# Edits to a minibinder against a bacterial DUF3253 protein

The target is a bacterial DUF3253 domain-containing protein.

Target sequence: MDELLIETAMKAIRDYLRTRPDAADTVEGIHEWWITWPGEAEPLTITRAALERLEAGGELERRRIGKRELWRARREG

Starting binder sequence: SDDEELDEFLNDFEEEFKDEPEMQEIVKLMREVKENPSPESIAKLKRIIKRALFPGGGPFLALEMVQYLTKIYIKKFQ

Structure prediction before any mutation:
Amino acid sequence: MDELLIETAMKAIRDYLRTRPDAADTVEGIHEWWITWPGEAEPLTITRAALERLEAGGELERRRIGKRELWRARREG
Amino acid sequence: SDDEELDEFLNDFEEEFKDEPEMQEIVKLMREVKENPSPESIAKLKRIIKRALFPGGGPFLALEMVQYLTKIYIKKFQ
Repeated sequence: MDELLIETAMKAIRDYLRTRPDAADTVEGIHEWWITWPGEAEPLTITRAALERLEAGGELERRRIGKRELWRARREG
Repeated sequence: SDDEELDEFLNDFEEEFKDEPEMQEIVKLMREVKENPSPESIAKLKRIIKRALFPGGGPFLALEMVQYLTKIYIKKFQ
């Protein structure tokens, strides 16, 4: 079920940022390096959905850098 | 163009990491190589970028910069 996978990815992203609060990367980098998949990696769309939910919840923000979007923890000003 | 894409990337990177002196030094060096490339300066800067960004959780961002440097090398020295 995609919902469980998205929630799992969201938890992994939060855990990664807990120890590395200044980390920032593209969706591809987060998918590949921030999330430890228990087997084969899920589709990138799962990671994108997780990031979008974290953004909607105010935990993450995205910035454009060149042709890419950079994701990182939301900064307080 | 490739020049415009690199300039846009560097401007965005500079703003995003404005409070990080090591990142600002990388932007400065990237601009210097863009204006006056040599095989030695390109190779040196690739090593600097990998050292600075890989341990901090930004390997795809580092790869993007390395790809721009590789394009500069191919255009000038191939």

All structures and binding outcomes here are computational estimates, and none has been measured.

Variant 1. The binder's first helix takes Phe9 to Arg and Glu16 to Leu. Phe9 rests on target Ile65 and Gly66, while Glu16 touches target Ile65 and Leu70 and forms salt bridges with Arg63 and Arg72. Predicted affinity decreases relative to the starting design, which remains the current lead. No reliable bound arrangement emerges, and the loss of either nonpolar contact or charge pairing could be responsible.

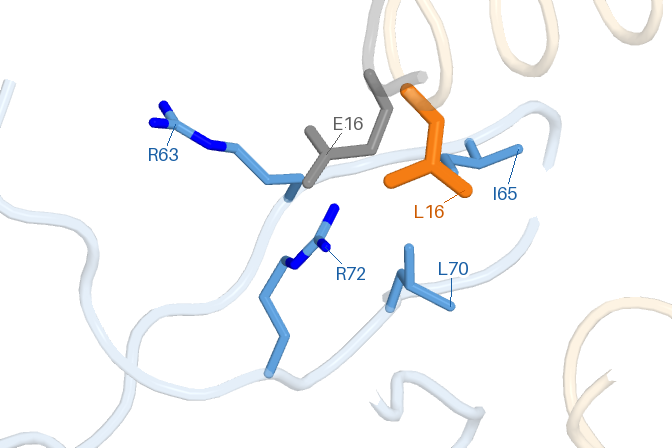
Glu16 to Leu overlaid on the earlier pose near target Arg63, Ile65, Leu70 and Arg72, with the old side chain gray, the new one orange and target residues blue. Only one of the repeated predictions is pictured each time, with dashes for its possible hydrogen bonds; the text follows the consensus of the predictions, so the two can differ.

Variant 2. Asp12 to Leu replaces a first-helix residue that touches target Ile65 and hydrogen-bonds to the backbone of Gly66. With this edit, the binder is predicted to grip worse. Its placement becomes uncertain, plausibly because a leucine side chain cannot supply that hydrogen bond.

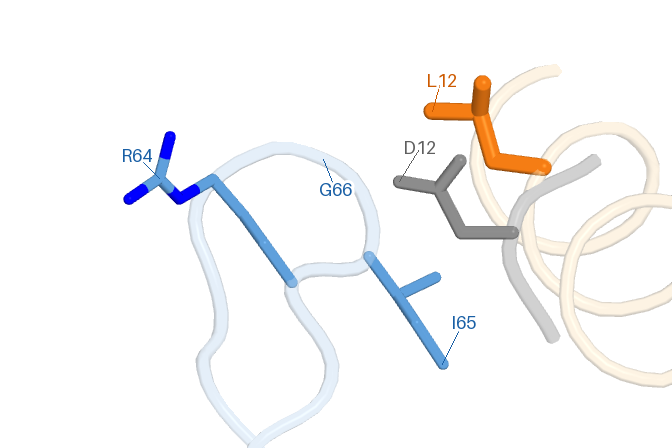
Asp12 to Leu beside target Arg64, Ile65 and Gly66.

Variant 3. Glu5 to Asn, in the first helix, accompanies Phe60 to Ile, in the fourth. Glu5 pairs with target Lys67, and Phe60 lies against target Glu28 and Gly29. For predicted binding, the combination is detrimental. The complex is poorly defined; losing the salt bridge may contribute, but the two effects cannot be separated.

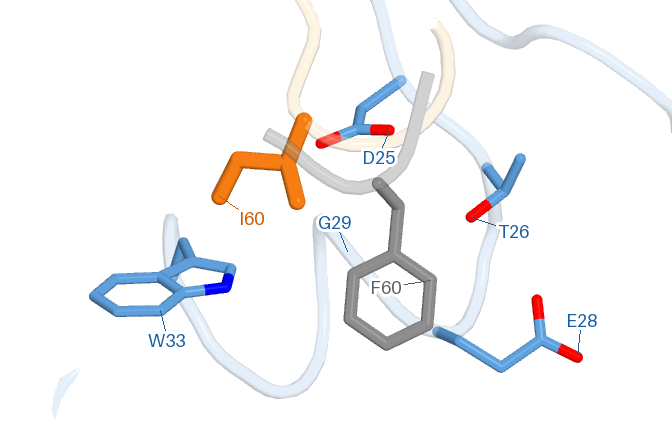
Phe60 to Ile overlaid on the earlier pose near target Glu28, Gly29 and Trp33.

Variant 4. Glu16 to Asp shortens the side chain reaching target Arg63 and Arg72, and Phe60 to Asp replaces the ring beside target Glu28. Computed affinity falls below that of the current lead. No dependable pose results. The shorter acid may reach the arginines poorly, or Asp60 may be repelled by target Asp25 and Glu28.

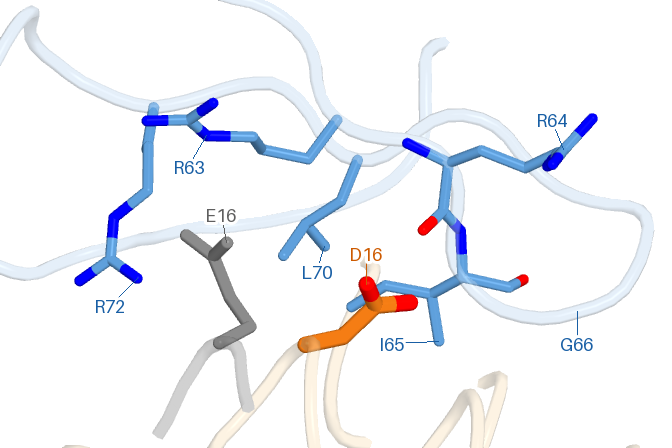
Glu16 to Asp overlaid on the earlier pose near target Arg63, Ile65 and Arg72.

Variant 5. Phe60 to Leu and Leu61 to His alter fourth-helix neighbors, the former touching target Glu28 and Gly29, the latter target Leu70. This binder is expected to hold the target less well. Its contacts are unresolved, though polar histidine may be a poorer partner for that target leucine.

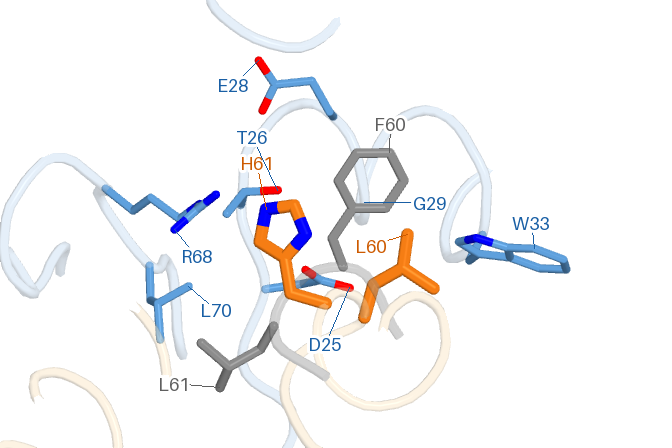
Phe60 to Leu and Leu61 to His near target Glu28, Gly29 and Leu70.

Variant 6. Glu8 to Arg reverses a first-helix charge that only grazes target Arg64 and Gly66. The edit is detrimental to modelled binding. The binder finds no clear position, possibly because the added positive charge approaches a target stretch already rich in arginine and lysine.

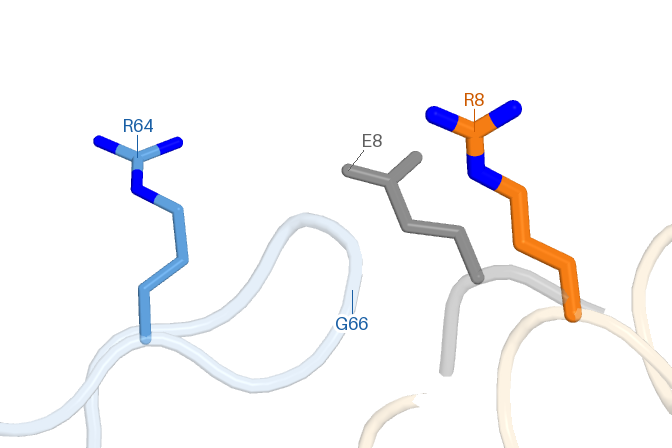
Glu8 to Arg beside target Arg64 and Gly66.

Variant 7. Asp12 to Arg comes with Gly58 to Ile. Asp12 hydrogen-bonds to target Gly66, while Gly58, in a binder loop, brushes target Ala24 and Asp25. Predicted affinity drops relative to the current lead, with no trustworthy pose. As in variant 2, losing the aspartate may matter, although the loop edit could also contribute.

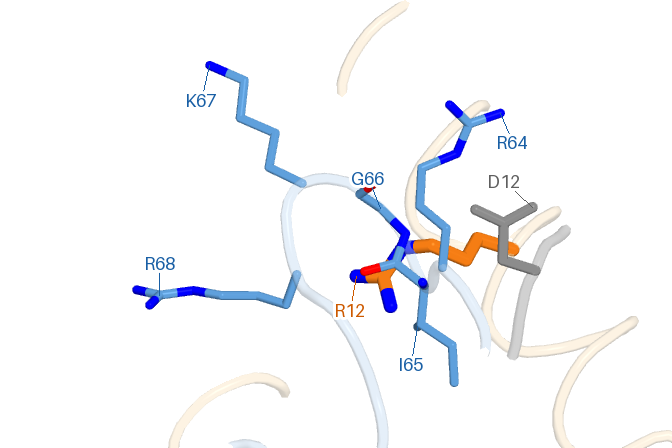
Asp12 to Arg overlaid on the earlier pose near target Arg64, Gly66 and Lys67.

Variant 8. Phe60 to Gly removes the side chain lying against target Glu28 and Gly29. With this edit, the binder is predicted to grip far better, and it becomes the current lead. The Gly60 backbone hydrogen-bonds to target Asp25. Elsewhere, binder Glu8 and Asp12 gain salt bridges to target Arg64, and binder Glu64 settles against target Arg68. Removing the ring probably lets the start of the fourth helix approach Asp25, and the free backbone NH groups at such a helix end suit a carboxylate.

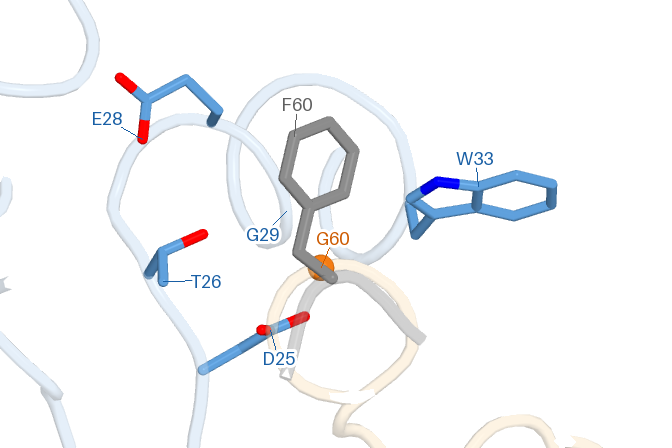
Phe60 to Gly near target Asp25, Glu28 and Gly29.

Variant 9. Leu61 to Glu changes a residue whose side chain meets target Leu70 and whose backbone now bonds to target Asp25. As far as predicted binding goes, this is highly detrimental. The docking becomes uncertain, likely because an acid both spoils a hydrophobic contact and brings like charge toward Asp25.

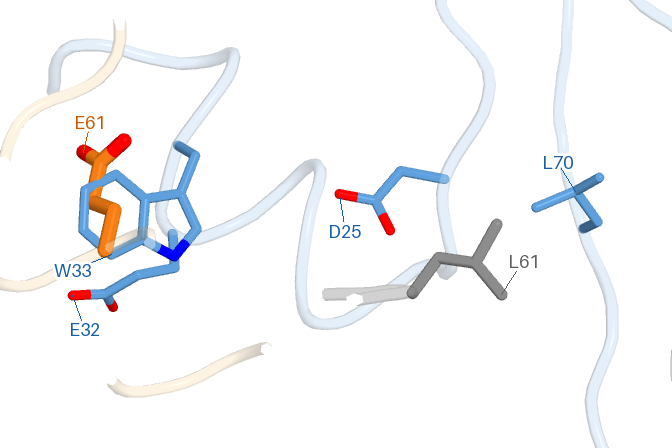
Leu61 to Glu overlaid on the earlier pose near target Asp25 and Leu70.

Variant 10. Phe13 to Leu alters a first-helix residue in faint contact with target Ile65, and Gly60 to Tyr replaces the glycine bonded to target Asp25. Computed affinity decreases sharply, and no convincing complex forms. Restoring a ring at position 60 probably obstructs the close approach, though this pair does not isolate it.

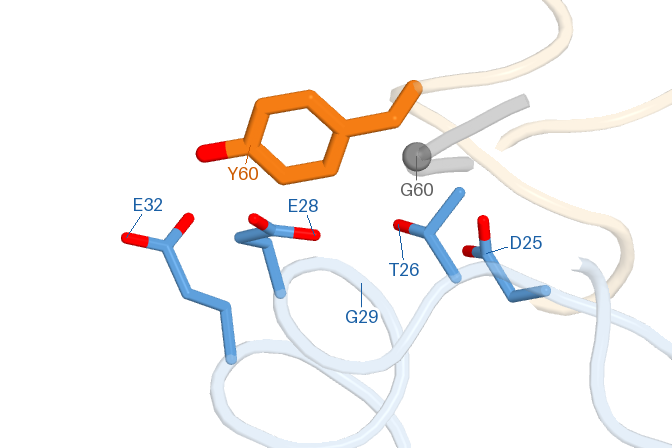
Gly60 to Tyr near target Asp25, Glu28 and Gly29.

Variant 11. Glu8 to Gln neutralizes a residue that pairs with target Arg64 and touches Gly66. Alongside it, Gly56 to Ala changes a third-helix position that skims target Ala23. This binder is predicted to grip better, and both edits pass into the current lead. Gln8 and Ala56 touch those same partners only lightly, while target Ile65 gains contact with binder Phe13 and loses it with Glu16. These contacts do not readily explain the gain, and neither edit can be credited alone.

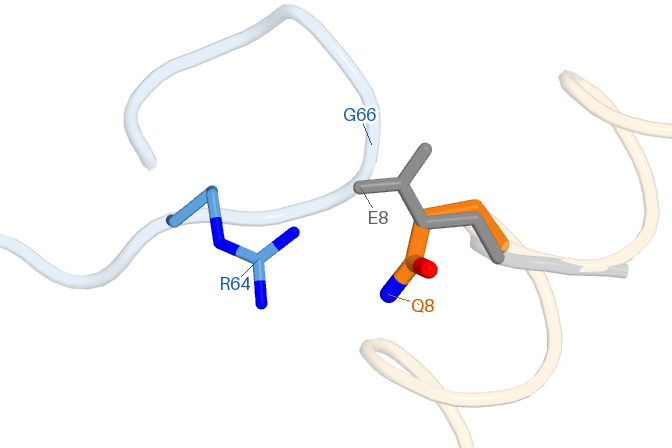
Glu8 to Gln beside target Arg64 and Gly66.

Variant 12. Glu20 to Asn and Gly58 to Met change binder loop residues with marginal contacts, the former to target Arg72, the latter to target Ala24 and Asp25. For modelled binding, the pair is roughly neutral, and the current lead stays. Asn20 has no lasting partner, while Met58 leans on target Ala24. Small gains and losses along the first helix may cancel.

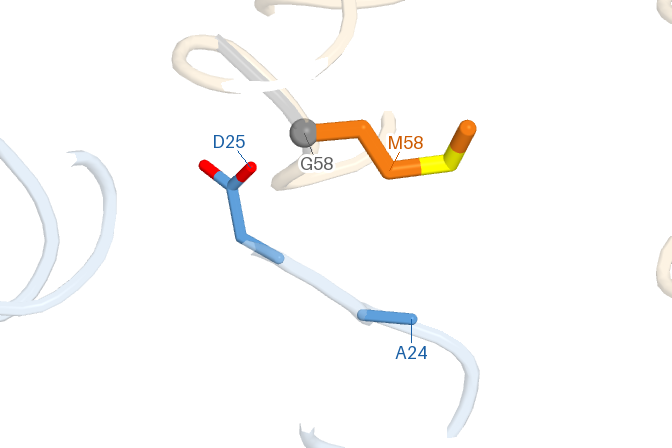
Gly58 to Met beside target Ala24 and Asp25.

Variant 13. Gly60 to Leu and Leu61 to Ser replace both residues whose backbones bond to target Asp25, the second also touching target Leu70. Predicted affinity falls steeply, leaving no well-defined pose. Crowding at position 60, lost hydrophobic surface at 61, or both may be the cause.

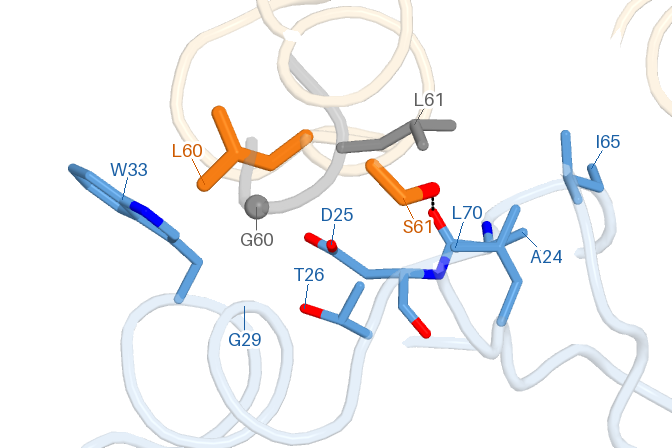
Gly60 to Leu and Leu61 to Ser near target Asp25, Gly29 and Leu70.

Variant 14. Gly58 to Met, at the fringe of target Ala24 and Asp25, now comes alone. The binder is expected to grip about the same, and the edit is not kept. Met58 again meets target Ala24 and binder Glu16 regains target Ile65, but binder Phe9 and Phe13 each lose a contact. The interface seems to trade one patch of packing for another.

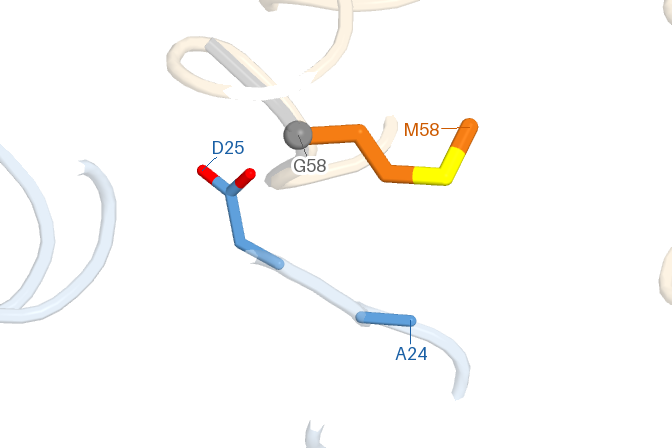
Gly58 to Met near target Ala24 and Asp25.

Variant 15. Phe13 to Met and Phe17 to Ile replace first-helix rings resting on target Ile65 and Leu70, respectively. The pair is strongly detrimental to predicted binding. Met13 keeps its partner, but Ile17 makes no steady contact. Despite some new packing elsewhere, binder Glu5 loses target Lys67 and binder Phe9 leaves target Ile65. Isoleucine may be too short to reach Leu70, although either edit could shift the helix.

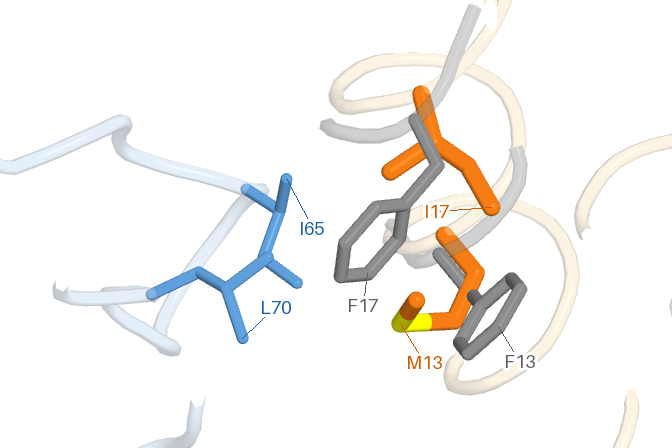
Phe13 to Met and Phe17 to Ile near target Ile65 and Leu70, with the old binder overlaid on the new pose.

Variant 16. Gly60 to Thr places a small, branched, polar side chain where the backbone bonds to target Asp25. Modelled affinity is far below that of the current lead. Thr60 keeps the backbone bond and even adds a side-chain bond to Asp25, but binder Phe13 loses target Ile65 and binder Glu20 nears the like-charged target Asp22. Making room for threonine apparently costs more than the extra bond returns.

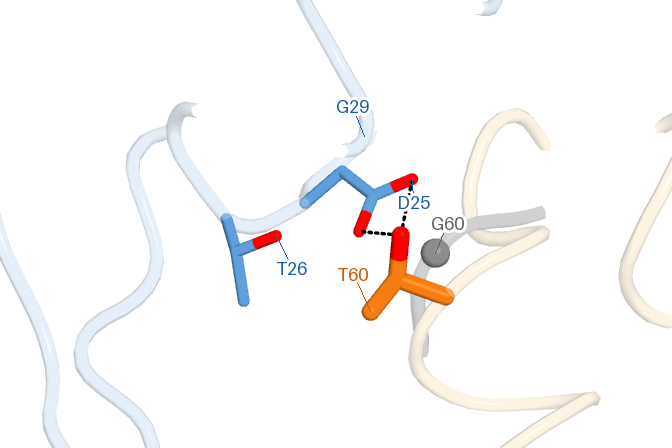
Gly60 to Thr beside target Asp25, Thr26 and Gly29.

Variant 17. Phe13 to Leu is combined with Glu64 to Val in the fourth helix. Phe13 touches target Ile65, and Glu64 lies along target Arg68 in a salt bridge. With these edits, the binder is predicted to grip better and becomes the current lead. Both new residues keep their partners, though the salt bridge is gone. Binder Phe17 gains target Ala24, and binder Glu16 exchanges target Leu70 for Ile65. Compact nonpolar side chains may seat the helices better, but neither edit is isolated.

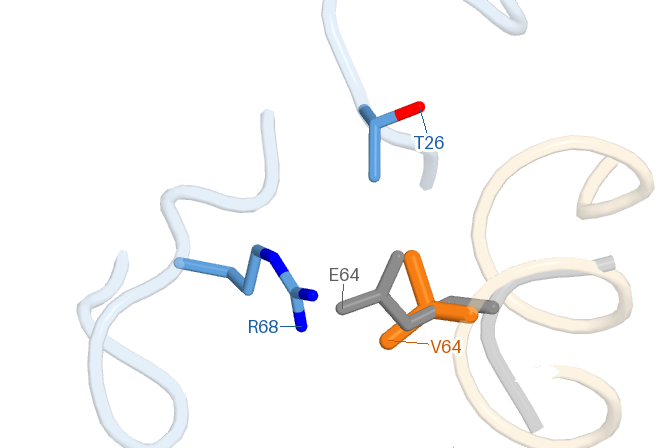
Glu64 to Val beside target Thr26 and Arg68.

Variant 18. Gly60 to Leu is the sole edit, again at the backbone contact with target Asp25. It is severely detrimental to computed binding. The binder cannot be placed reliably, consistent with a side chain here blocking close approach.

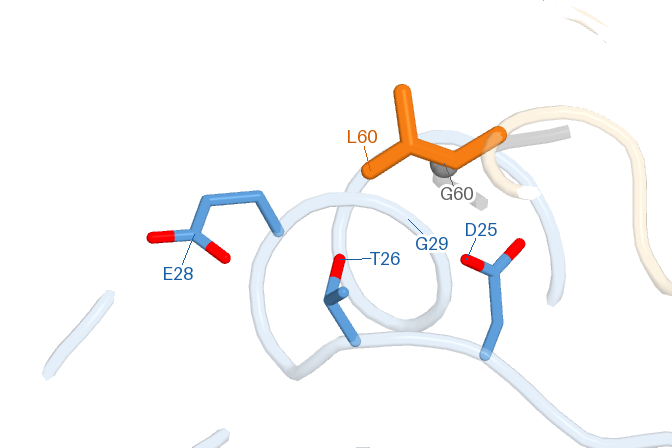
Gly60 to Leu near target Asp25, Glu28 and Gly29.

Variant 19. Gly57 to Val changes a binder loop residue whose backbone hydrogen-bonds to target Trp34. Predicted affinity decreases greatly relative to the current lead. The Val57 backbone bonds to that of target Ala24 instead, and binder Phe17 loses its contact with that alanine. Branched valine probably disfavors a loop shape that glycine allows.

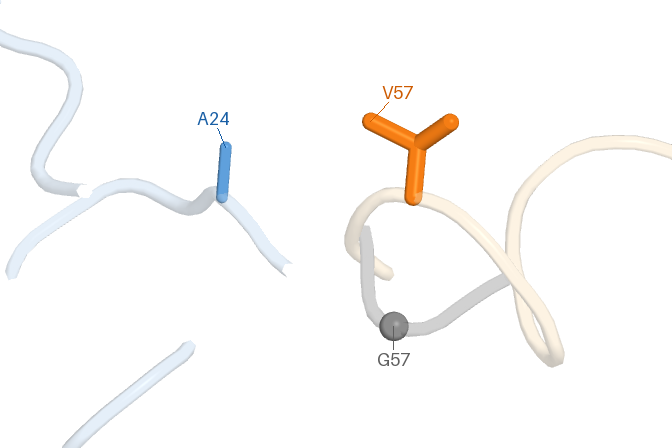
Gly57 to Val near target Ala24, with the old binder overlaid on the new pose.

The best design overall is variant 17, predicted to bind far better than the start and with a confidently modelled interface. It carries Glu8 to Gln, Phe13 to Leu, Gly56 to Ala, Phe60 to Gly and Glu64 to Val.

Final binder sequence: SDDEELDQFLNDLEEEFKDEPEMQEIVKLMREVKENPSPESIAKLKRIIKRALFPAGGPGLALVMVQYLTKIYIKKFQ

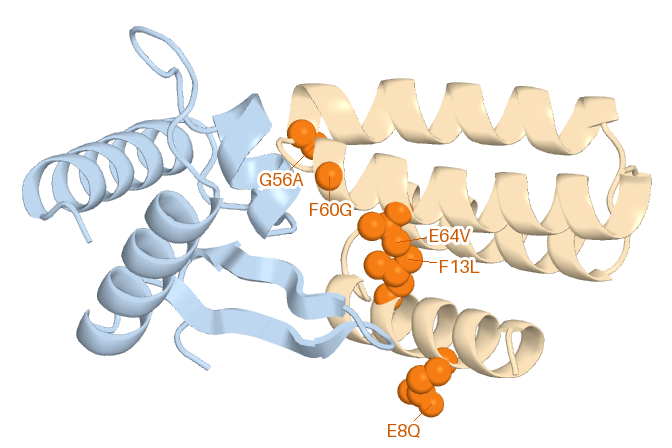
The final complex, with the target pale blue, the binder pale orange and side chains that differ from the start as orange spheres.

The predictions favor, above all, a binder that brings the backbone of positions 60 and 61 up to target Asp25. Glycine does best at 60, and leucine at 61 supplies hydrophobic contact with target Leu70. Nearby, binder Gly57 bonds to target Trp34, while binder Phe54, Pro59 and Leu63, none of them varied, cover target Trp33.

Along the first helix, the models favor nonpolar residues at 9 and 13 against target Ile65, and phenylalanine at 17 against target Ala24 and Leu70. They also favor aspartate at 12 for the backbone of target Gly66, and glutamate at 16 for target Arg63, Arg72 and Arg75. The evidence for positions 9, 13, 16 and 17 comes only from paired edits. Salt bridges from binder positions 8 and 64 appear dispensable, and methionine at 58 brings no net gain. The predictions argue against a side chain at 60, a polar replacement at 61, valine at 57 and arginine at 8.